# Mutating a minibinder against FlgN

The target is the Shewanella flagellar protein FlgN: MTNLSHLLSSQHTVLTELKAVISQETKALQSQDADTLLSLASTKATLLDSLKHNDEIIATQPDKSTLKTDATLSQQVSEAKALLAECQQLNAENESLIELSLASLNRFSQALQVSRNSASLTYDEKGRTSSISSLGNNLSA

The starting design is a 64-residue minibinder: MSKEKELLLKFIDKDGIKMIRKFSKKNDIGIDEAIDEVKINVKGWLYITSDLKDFKIIFNEDEE

Predicted starting complex, target first:
Amino acid sequence: MTNLSHLLSSQHTVLTELKAVISQETKALQSQDADTLLSLASTKATLLDSLKHNDEIIATQPDKSTLKTDATLSQQVSEAKALLAECQQLNAENESLIELSLASLNRFSQALQVSRNSASLTYDEKGRTSSISSLGNNLSA
Amino acid sequence: MSKEKELLLKFIDKDGIKMIRKFSKKNDIGIDEAIDEVKINVKGWLYITSDLKDFKIIFNEDEE
């Protein structure tokens, strides 16, 4: 129908998909599903890019003032804003969990480095620690 | 201060280790490399998550 109405419908679709992805993030965080979490992060990035792109297109429309004066368009804007707020609410809850995951990874990384440093003054990586620096021979001997 | 949140914190600690092990096995890389890659992905994920937090619909201009 109108270009603005079509663009708002596209935004509504993107926001609906984004809400679904964020809800799935919460479930994947609770179920410790690493592959799903990384896939959802990629999808979330794509949807956010689409959201921004569509928003920029709408902002450049010559008749964008009708978003506030046309009752149908104004309702579509209200619906998009409400859906975005829902996305942002769910997203904020997951942000804390993602931050804690990063902190856990940092603690694990530090613990691993300390363990390796304690095992040898001269060597370096856990991946070969079972063979203990073959250059220096064994722990010797 | 929710008990549910405290239990979730315990899962997140274990979840980070699981993510590293799964990534290492799936990509056939050492644990150190897997840690670095997972941390990069989680940092990117946090960035995207924070970016959405601040997003405002431009065509509606925040009603201030």
């Amino acid at each position: 129908m109108t270009n603005l109405s079509h663009l708002l419908s596209s935004q509504h679709t993107v926001l609906t998909e984004l809400k679904a992805v964020i809800s799935q993030e919460t479930k994947a965080l609770q179920s410790q599903d690493a592959d799903t979490l990384l896939s959802l992060a990629s999808t979330k990035a794509t949807l956010l890019d689409s959201l921004k792109h569509n928003d920029e297109i709408i902002a450049t429309q010559p008749d964008k003032s009708t978003l506030k004066t046309d009752a149908t368009l104004s309702q579509q804007v209200s619906e998009a804003k409400a859906l975005l707020a829902e996305c942002q609410q769910l997203n904020a809850e997951n942000e804390s969990l993602i931050e804690l995951s990063l902190a856990s990874l940092n603690r694990f990384s530090q613990a691993l480095q300390v363990s390796r440093n304690s095992a040898s003054l001269t060597y370096d990586e856990k991946g070969r620690t079972s063979s203990i620096s073959s250059l220096g021979n064994n722990l010797s001997a | 201060m929710s008990k549910e949140k405290e239990l979730l914190l315990k899962f997140i600690d274990k979840d980070g280790i699981k993510m590293i092990r799964k990534f290492s096995k799936k990509n056939d890389i050492g644990i150190d490399e897997a840690i670095d890659e997972v941390k990069i992905n989680v940092k990117g994920w946090l960035y995207i998550t924070s970016d959405l937090k601040d997003f405002k619909i431009i065509f509606n201009e925040d009603e201030e």

The site runs along the target's helices, where nonpolar residues such as Leu18, Leu48, Ile98 and Leu105 lie among polar ones such as Gln32, Asp35 and Gln88. All structures and binding outcomes here are computer predictions, not measurements. Each step mutates the running best, initially the starting design, and is compared with it.

## Step 1

Is this binder improved by I12V/L52T?

Prediction: It appears not; binding worsens. Binder Ile12 only grazes target Ser104, but Leu52, in the second helix, nestles against target Leu18, Leu48 and Asn91. The variant cannot be placed reliably, though short, polar threonine plausibly fills that space poorly. The starting design stays.

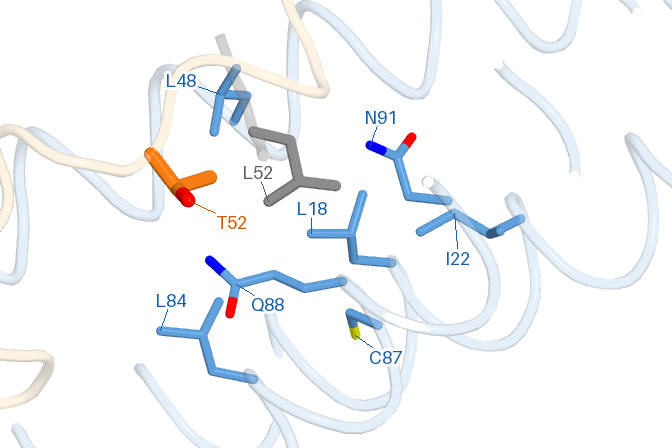
L52T laid onto the earlier pose near target Leu18, Leu48 and Asn91, with the old side chain gray, the new one orange and target residues blue. These views use one predicted model apiece and draw its polar contacts as dashes; the text follows the consensus of the predictions, so the two can differ.

## Step 2

What's the verdict on D15Q/L46K?

Prediction: Neutral, with binding about unchanged. Binder position 15 touches target Gln32 either way. Lys46 gives up leucine's contact with target Ile98 but forms a salt bridge to Glu99, perhaps an even trade, and the pose shifts. Neither mutation is kept.

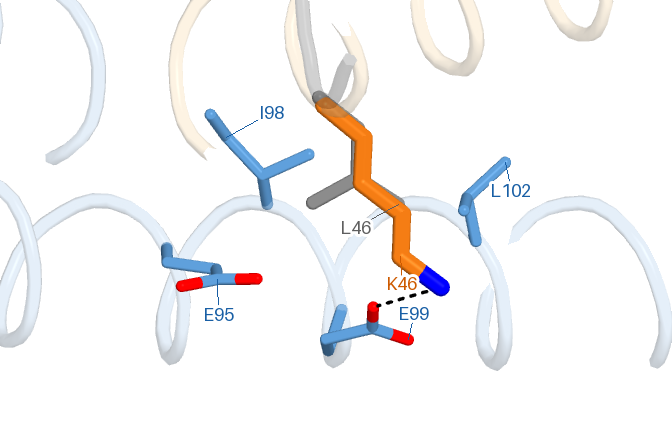
L46K beside target Ile98 and Glu99.

## Step 3

Could S50P/L52S give the binder a tighter hold on the target?

Prediction: No, a looser hold. Binder Ser50 only brushes target Glu95, and the variant's pose is uncertain. Proline may disrupt the second helix, while serine at 52 is probably too small to replace leucine against target Leu18 and Leu48. The pair is dropped.

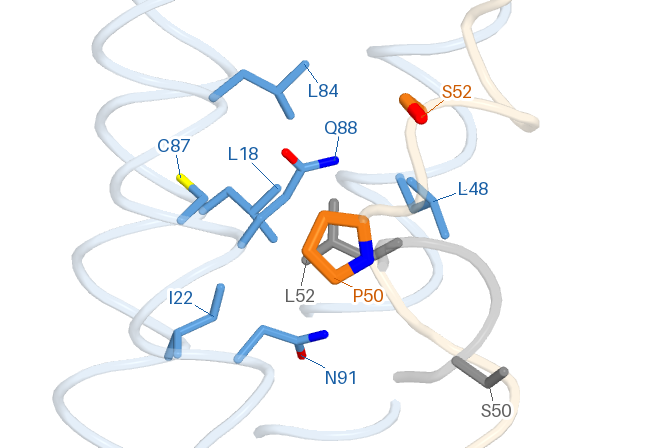
L52S and S50P laid onto the earlier pose near target Leu18, Leu48 and Asn91.

## Step 4

Does F23I/L46G hurt binding to the target?

Prediction: Yes, binding suffers. Binder Phe23 has no stable contact here, whereas Leu46 rests against target Ile98 and Glu99. No dependable pose emerges, but glycine removes that side chain and, unlike lysine, tends to destabilize helices. The starting design remains the running best.

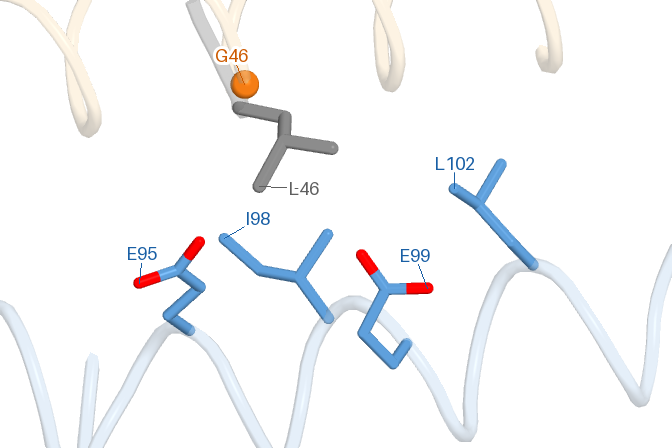
L46G near target Ile98 and Glu99.

## Step 5

Does N41V/F59V make the binder bind better?

Prediction: No, binding stays about the same, although the pose is doubtful. Beforehand, binder Asn41 touches target Leu38, and Phe59 lies against target Leu8, Ile58, Leu67 and Val77. These contacts do not explain why shrinking the ring seems to cost so little. Neither mutation is kept.

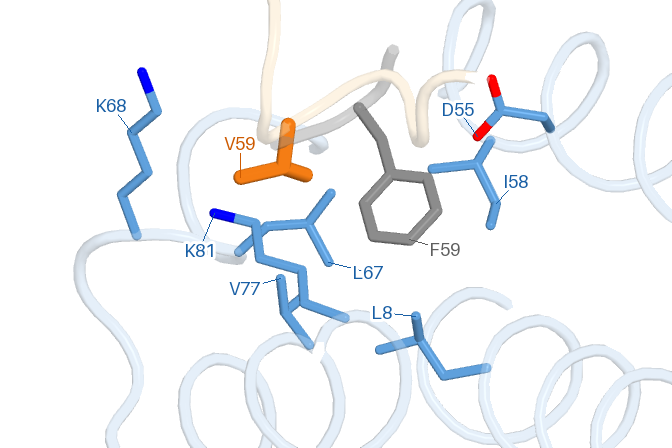
F59V near target Leu8, Ile58, Leu67 and Val77.

## Step 6

Is this binder improved by D32E/L52M/I58F?

Prediction: It appears so. Binder Glu32 preserves the salt bridge to target Arg116. Flexible, nonpolar Met52 retains leucine's partners and also lies against target Cys87 and Gln88. In the binder's loop, Phe58 trades contact with target Ala59 for Leu8, Val77, Ala80 and Lys81.

Fuller packing may explain the gain, but the pose shifts too, and no mutation can be credited alone. All three enter the running best.

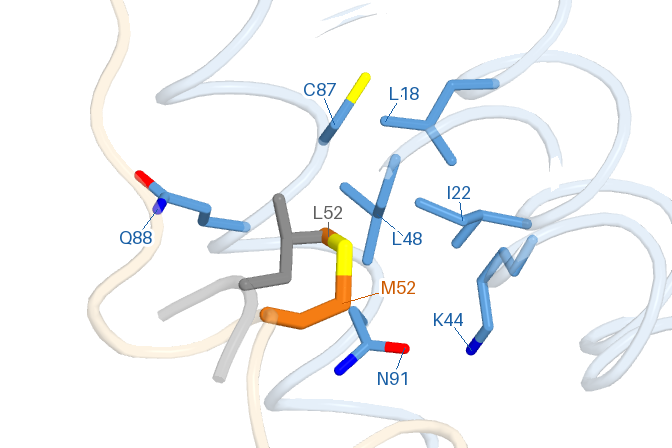
L52M among target Leu18, Leu48, Cys87, Gln88 and Asn91.

## Step 7

What's the verdict on L9Q/G16A?

Prediction: Favourable, with a large improvement in binding. Both positions lie in the binder's first helix and previously lack stable target contacts. Gln9 still has none, and Ala16 just grazes target Ser104 and Phe108. Elsewhere, binder Asp13 gains contact with target Phe108, and Val38 with target Leu105.

So little direct change hardly explains the gain, though alanine may steady the helix better than glycine. Both mutations are carried forward.

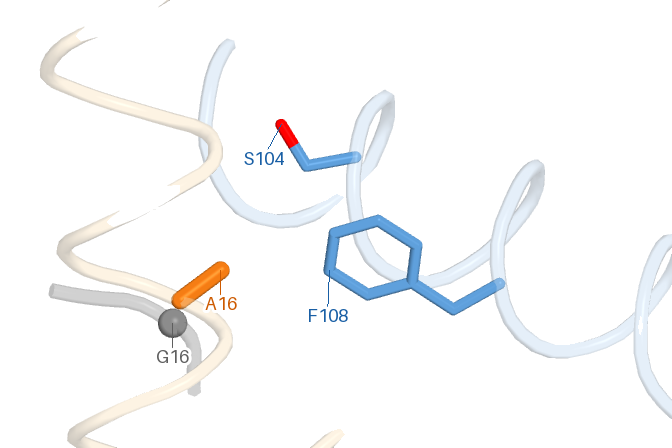
G16A beside target Ser104 and Phe108.

## Step 8

Could D54P/F59Y tighten the binder's hold?

Prediction: No, the hold is much looser. Binder loop residue Asp54 loses a faint contact with target Gln88 on becoming proline. Position 59 by now only skims target Asp55, with either ring. The contacts leave the drop unexplained; proline might constrain the loop unfavourably. The pair is discarded.

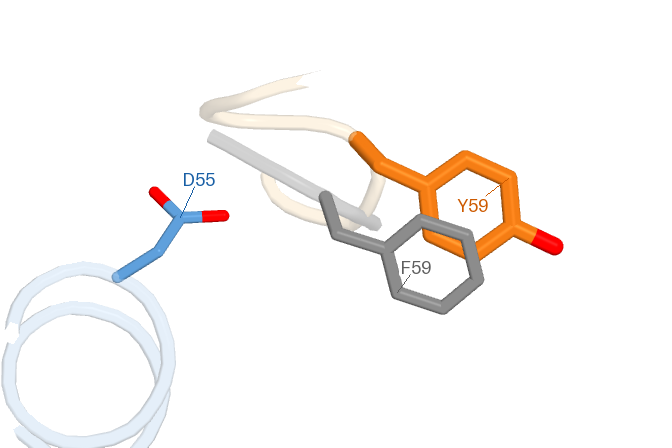
F59Y beside target Asp55.

## Step 9

Would K22Y/K39L hurt binding?

Prediction: Yes, binding suffers badly. Binder Lys22 hydrogen-bonds to target Gln32 and the Ser31 backbone, whereas Tyr22 lies against target Asp35 and Leu38. Binder Leu39 still touches target Leu105 but cannot make lysine's hydrogen bonds to Asn106 and Ser109. Losing polar anchors on both helices is a likely cause. Both lysines stay.

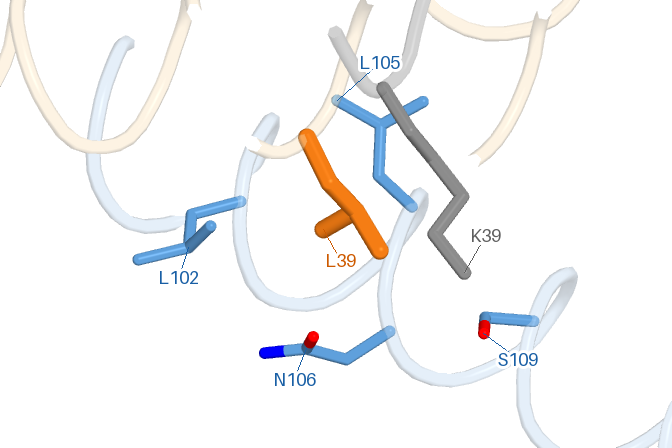
K39L near target Leu105, Asn106 and Ser109.

## Step 10

Does D15E/V42L make the binder bind better?

Prediction: Yes, binding goes up. Binder Glu15 keeps aspartate's hydrogen bond to target Gln32. Leu42 retains valine's contacts with target Ile98 and Leu102 and extends to Ser101, while binder Lys39 also meets target Leu102. The larger side chain may fill this mostly nonpolar surface better, though its effect is not isolated. Both mutations join the running best.

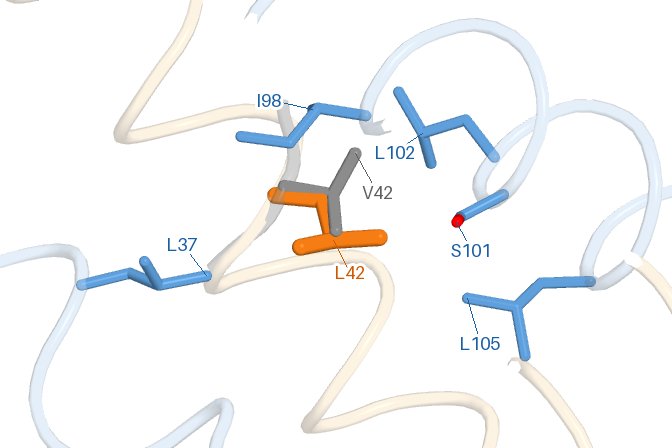
V42L against target Ile98, Ser101 and Leu102.

## Step 11

Is this binder improved by R21P/F23Y?

Prediction: It appears not; binding worsens. Binder Arg21 hydrogen-bonds to the backbone of target Asn138 and touches Leu139 and Ala141, while Phe23 now meets target Asp35. Neither replacement holds a stable contact, and binder Glu15 loses its bond to target Gln32. Proline may distort the first helix. The running best stands.

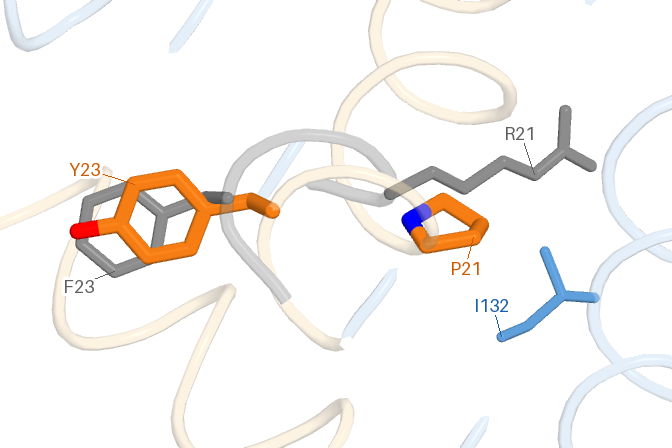
R21P and F23Y, with the old binder laid onto the new pose and target Ile132 drawn.

## Step 12

What's the verdict on K22H/K53Q?

Prediction: Unfavourable, with much weaker binding. Binder Lys53 only brushes target Gln88, whereas Gln53 hydrogen-bonds to both Gln88 and Asn91. His22, however, loses lysine's bonds to target Ser31 and Gln32. As in step 9, this suggests that a long, flexible donor matters at position 22, although neither step changes it alone. Both mutations are dropped.

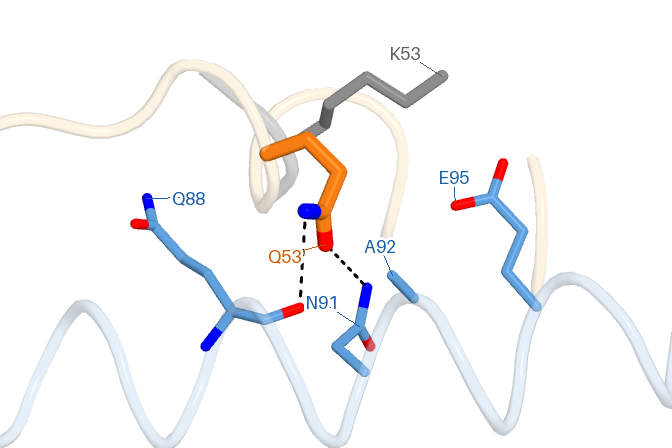
K53Q beside target Gln88, Asn91 and Ala92.

## Step 13

Could I31M/F55R give the binder a tighter hold?

Prediction: No, a far looser one. Binder Met31 loses isoleucine's contact with target Leu139. In the loop, Phe55 covers target Leu48, Leu51, Lys52 and Leu84; Arg55 hydrogen-bonds to the Leu48 backbone but leaves Leu51 and Lys52. A charged group probably suits this leucine-rich patch poorly. The running best is unchanged.

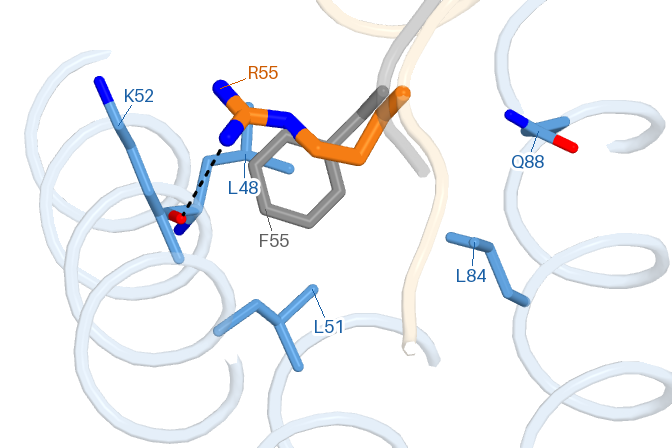
F55R among target Leu48, Leu51, Lys52 and Leu84.

## Step 14

Does Q9Y/N41L hurt binding to the target?

Prediction: No, it is essentially neutral. Binder Gln9 by now hydrogen-bonds to target Ser104 and touches Arg107, whereas Tyr9 only grazes target Leu100. Binder Leu41 keeps asparagine's contact with target Leu38 and adds Ala34. Loss and gain may cancel, and neither mutation is kept.

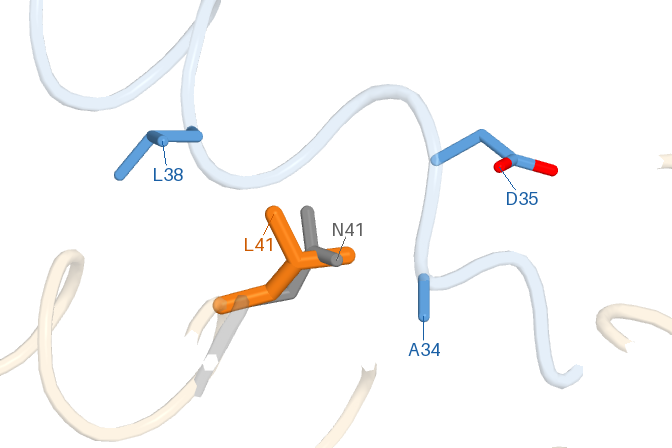
N41L beside target Ala34 and Leu38.

## Step 15

Does F58L/F59R make the binder bind better?

Prediction: No, binding stays about the same. Binder Leu58 keeps the ring's contacts with target Leu8 and Val77, loses Ala80 and gains target Ile58. Binder position 59 only skims target Asp55 either way. Leucine seems an adequate nonpolar substitute at 58, but the running best stays.

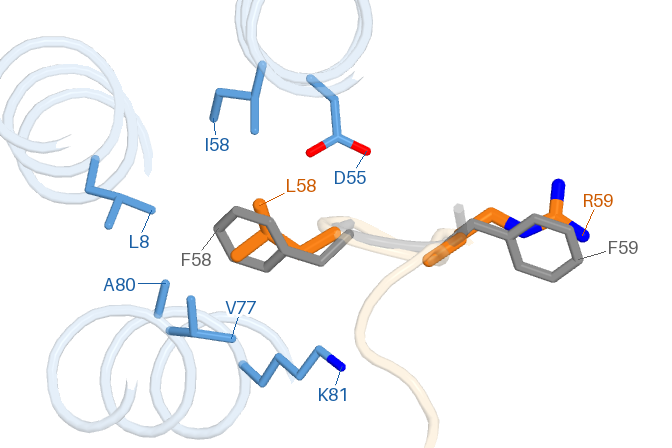
F58L and F59R near target Leu8, Asp55, Ile58 and Val77.

## Step 16

Is this binder improved by F23K/D51Q?

Prediction: It appears so. Where binder Phe23 merely rests against target Asp35, Lys23 forms a salt bridge, which the earlier isoleucine and tyrosine could not offer. Binder Gln51 touches target Leu48, where aspartate no longer has a stable contact. Charge pairing and a neutral side chain beside leucine may both contribute. Both mutations are carried forward.

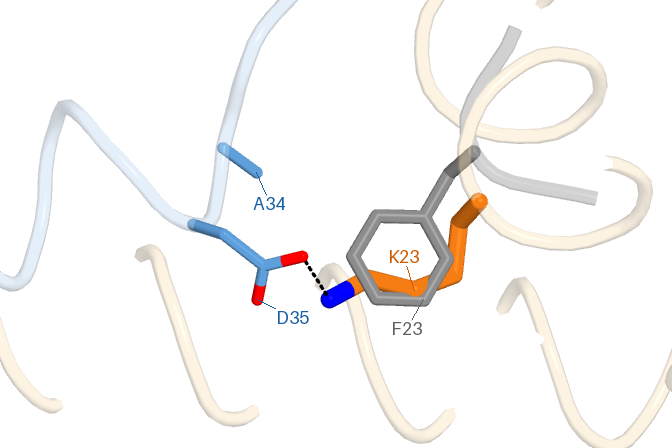
F23K beside target Ala34 and Asp35.

## Step 17

What's the verdict on M19Q/W45Y/I48E?

Prediction: Unfavourable, with weaker binding. Binder position 19 still touches target Gln32. Tyr45 keeps tryptophan's hydrogen bond to target Glu25 and its contacts with Leu37, Ala41 and Ile98, but loses Asn91, Asn94 and Glu95. Binder Glu48 scarcely reaches target Ala41, against which isoleucine sits. Thinner packing along the second helix is a plausible cause, and all three are dropped.

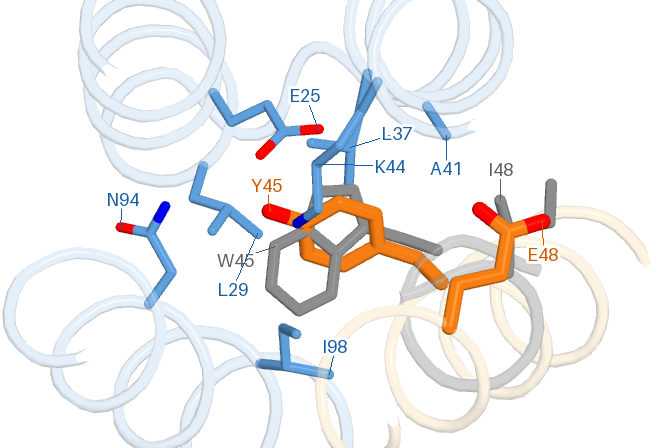
W45Y and I48E near target Glu25, Leu37, Ala41 and Ile98.

## What the predictions favour

The overall best comes from step 16 and carries L9Q/D15E/G16A/F23K/D32E/V42L/D51Q/L52M/I58F. It is predicted to bind far better than the start, with a confidently modelled interface.

Its sequence is: MSKEKELLQKFIDKEAIKMIRKKSKKNDIGIEEAIDEVKINLKGWLYITSQMKDFKIFFNEDEE

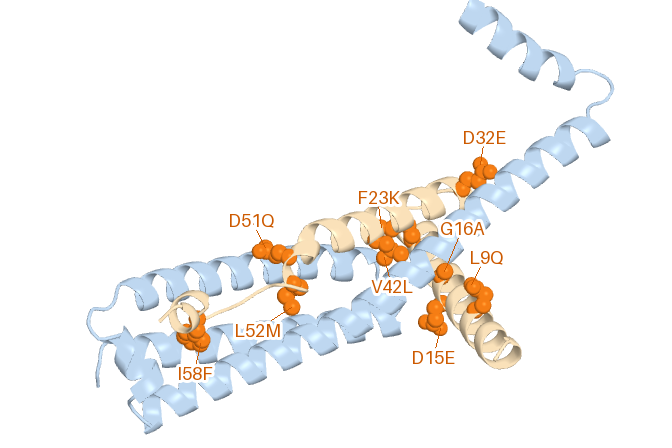
The whole final complex, with the target pale blue, the binder pale orange and side chains that differ from the start as orange spheres.

Because mutations come in groups, preferences at single positions are inferences. The predictions favour substantial nonpolar side chains along the binder's second helix and loop. Leu42 covers target Ile98 and Leu102, Trp45 spans target Leu37 to Ile98 while bonding to Glu25, and Met52 fills the space by target Leu18 and Leu48. Binder Phe55 meets target Leu51 and Leu84, and phenylalanine or leucine at 58 meets target Leu8 and Val77. In the first helix, alanine at 16 appears preferable to glycine near target Leu105.

Around this core, the predictions favour matched polar partners: binder Glu15 and Lys22 for target Gln32, Lys23 and Lys26 for target Asp35, Lys39 for target Asn106, and an acidic residue at 32 for target Arg116.

They argue against small polar residues at binder position 52, rings at 22, arginine at 55, glycine at 46 and proline at 21, 50 or 54. As step 12 suggests, new hydrogen bonds need not improve predicted binding when an existing anchor is lost.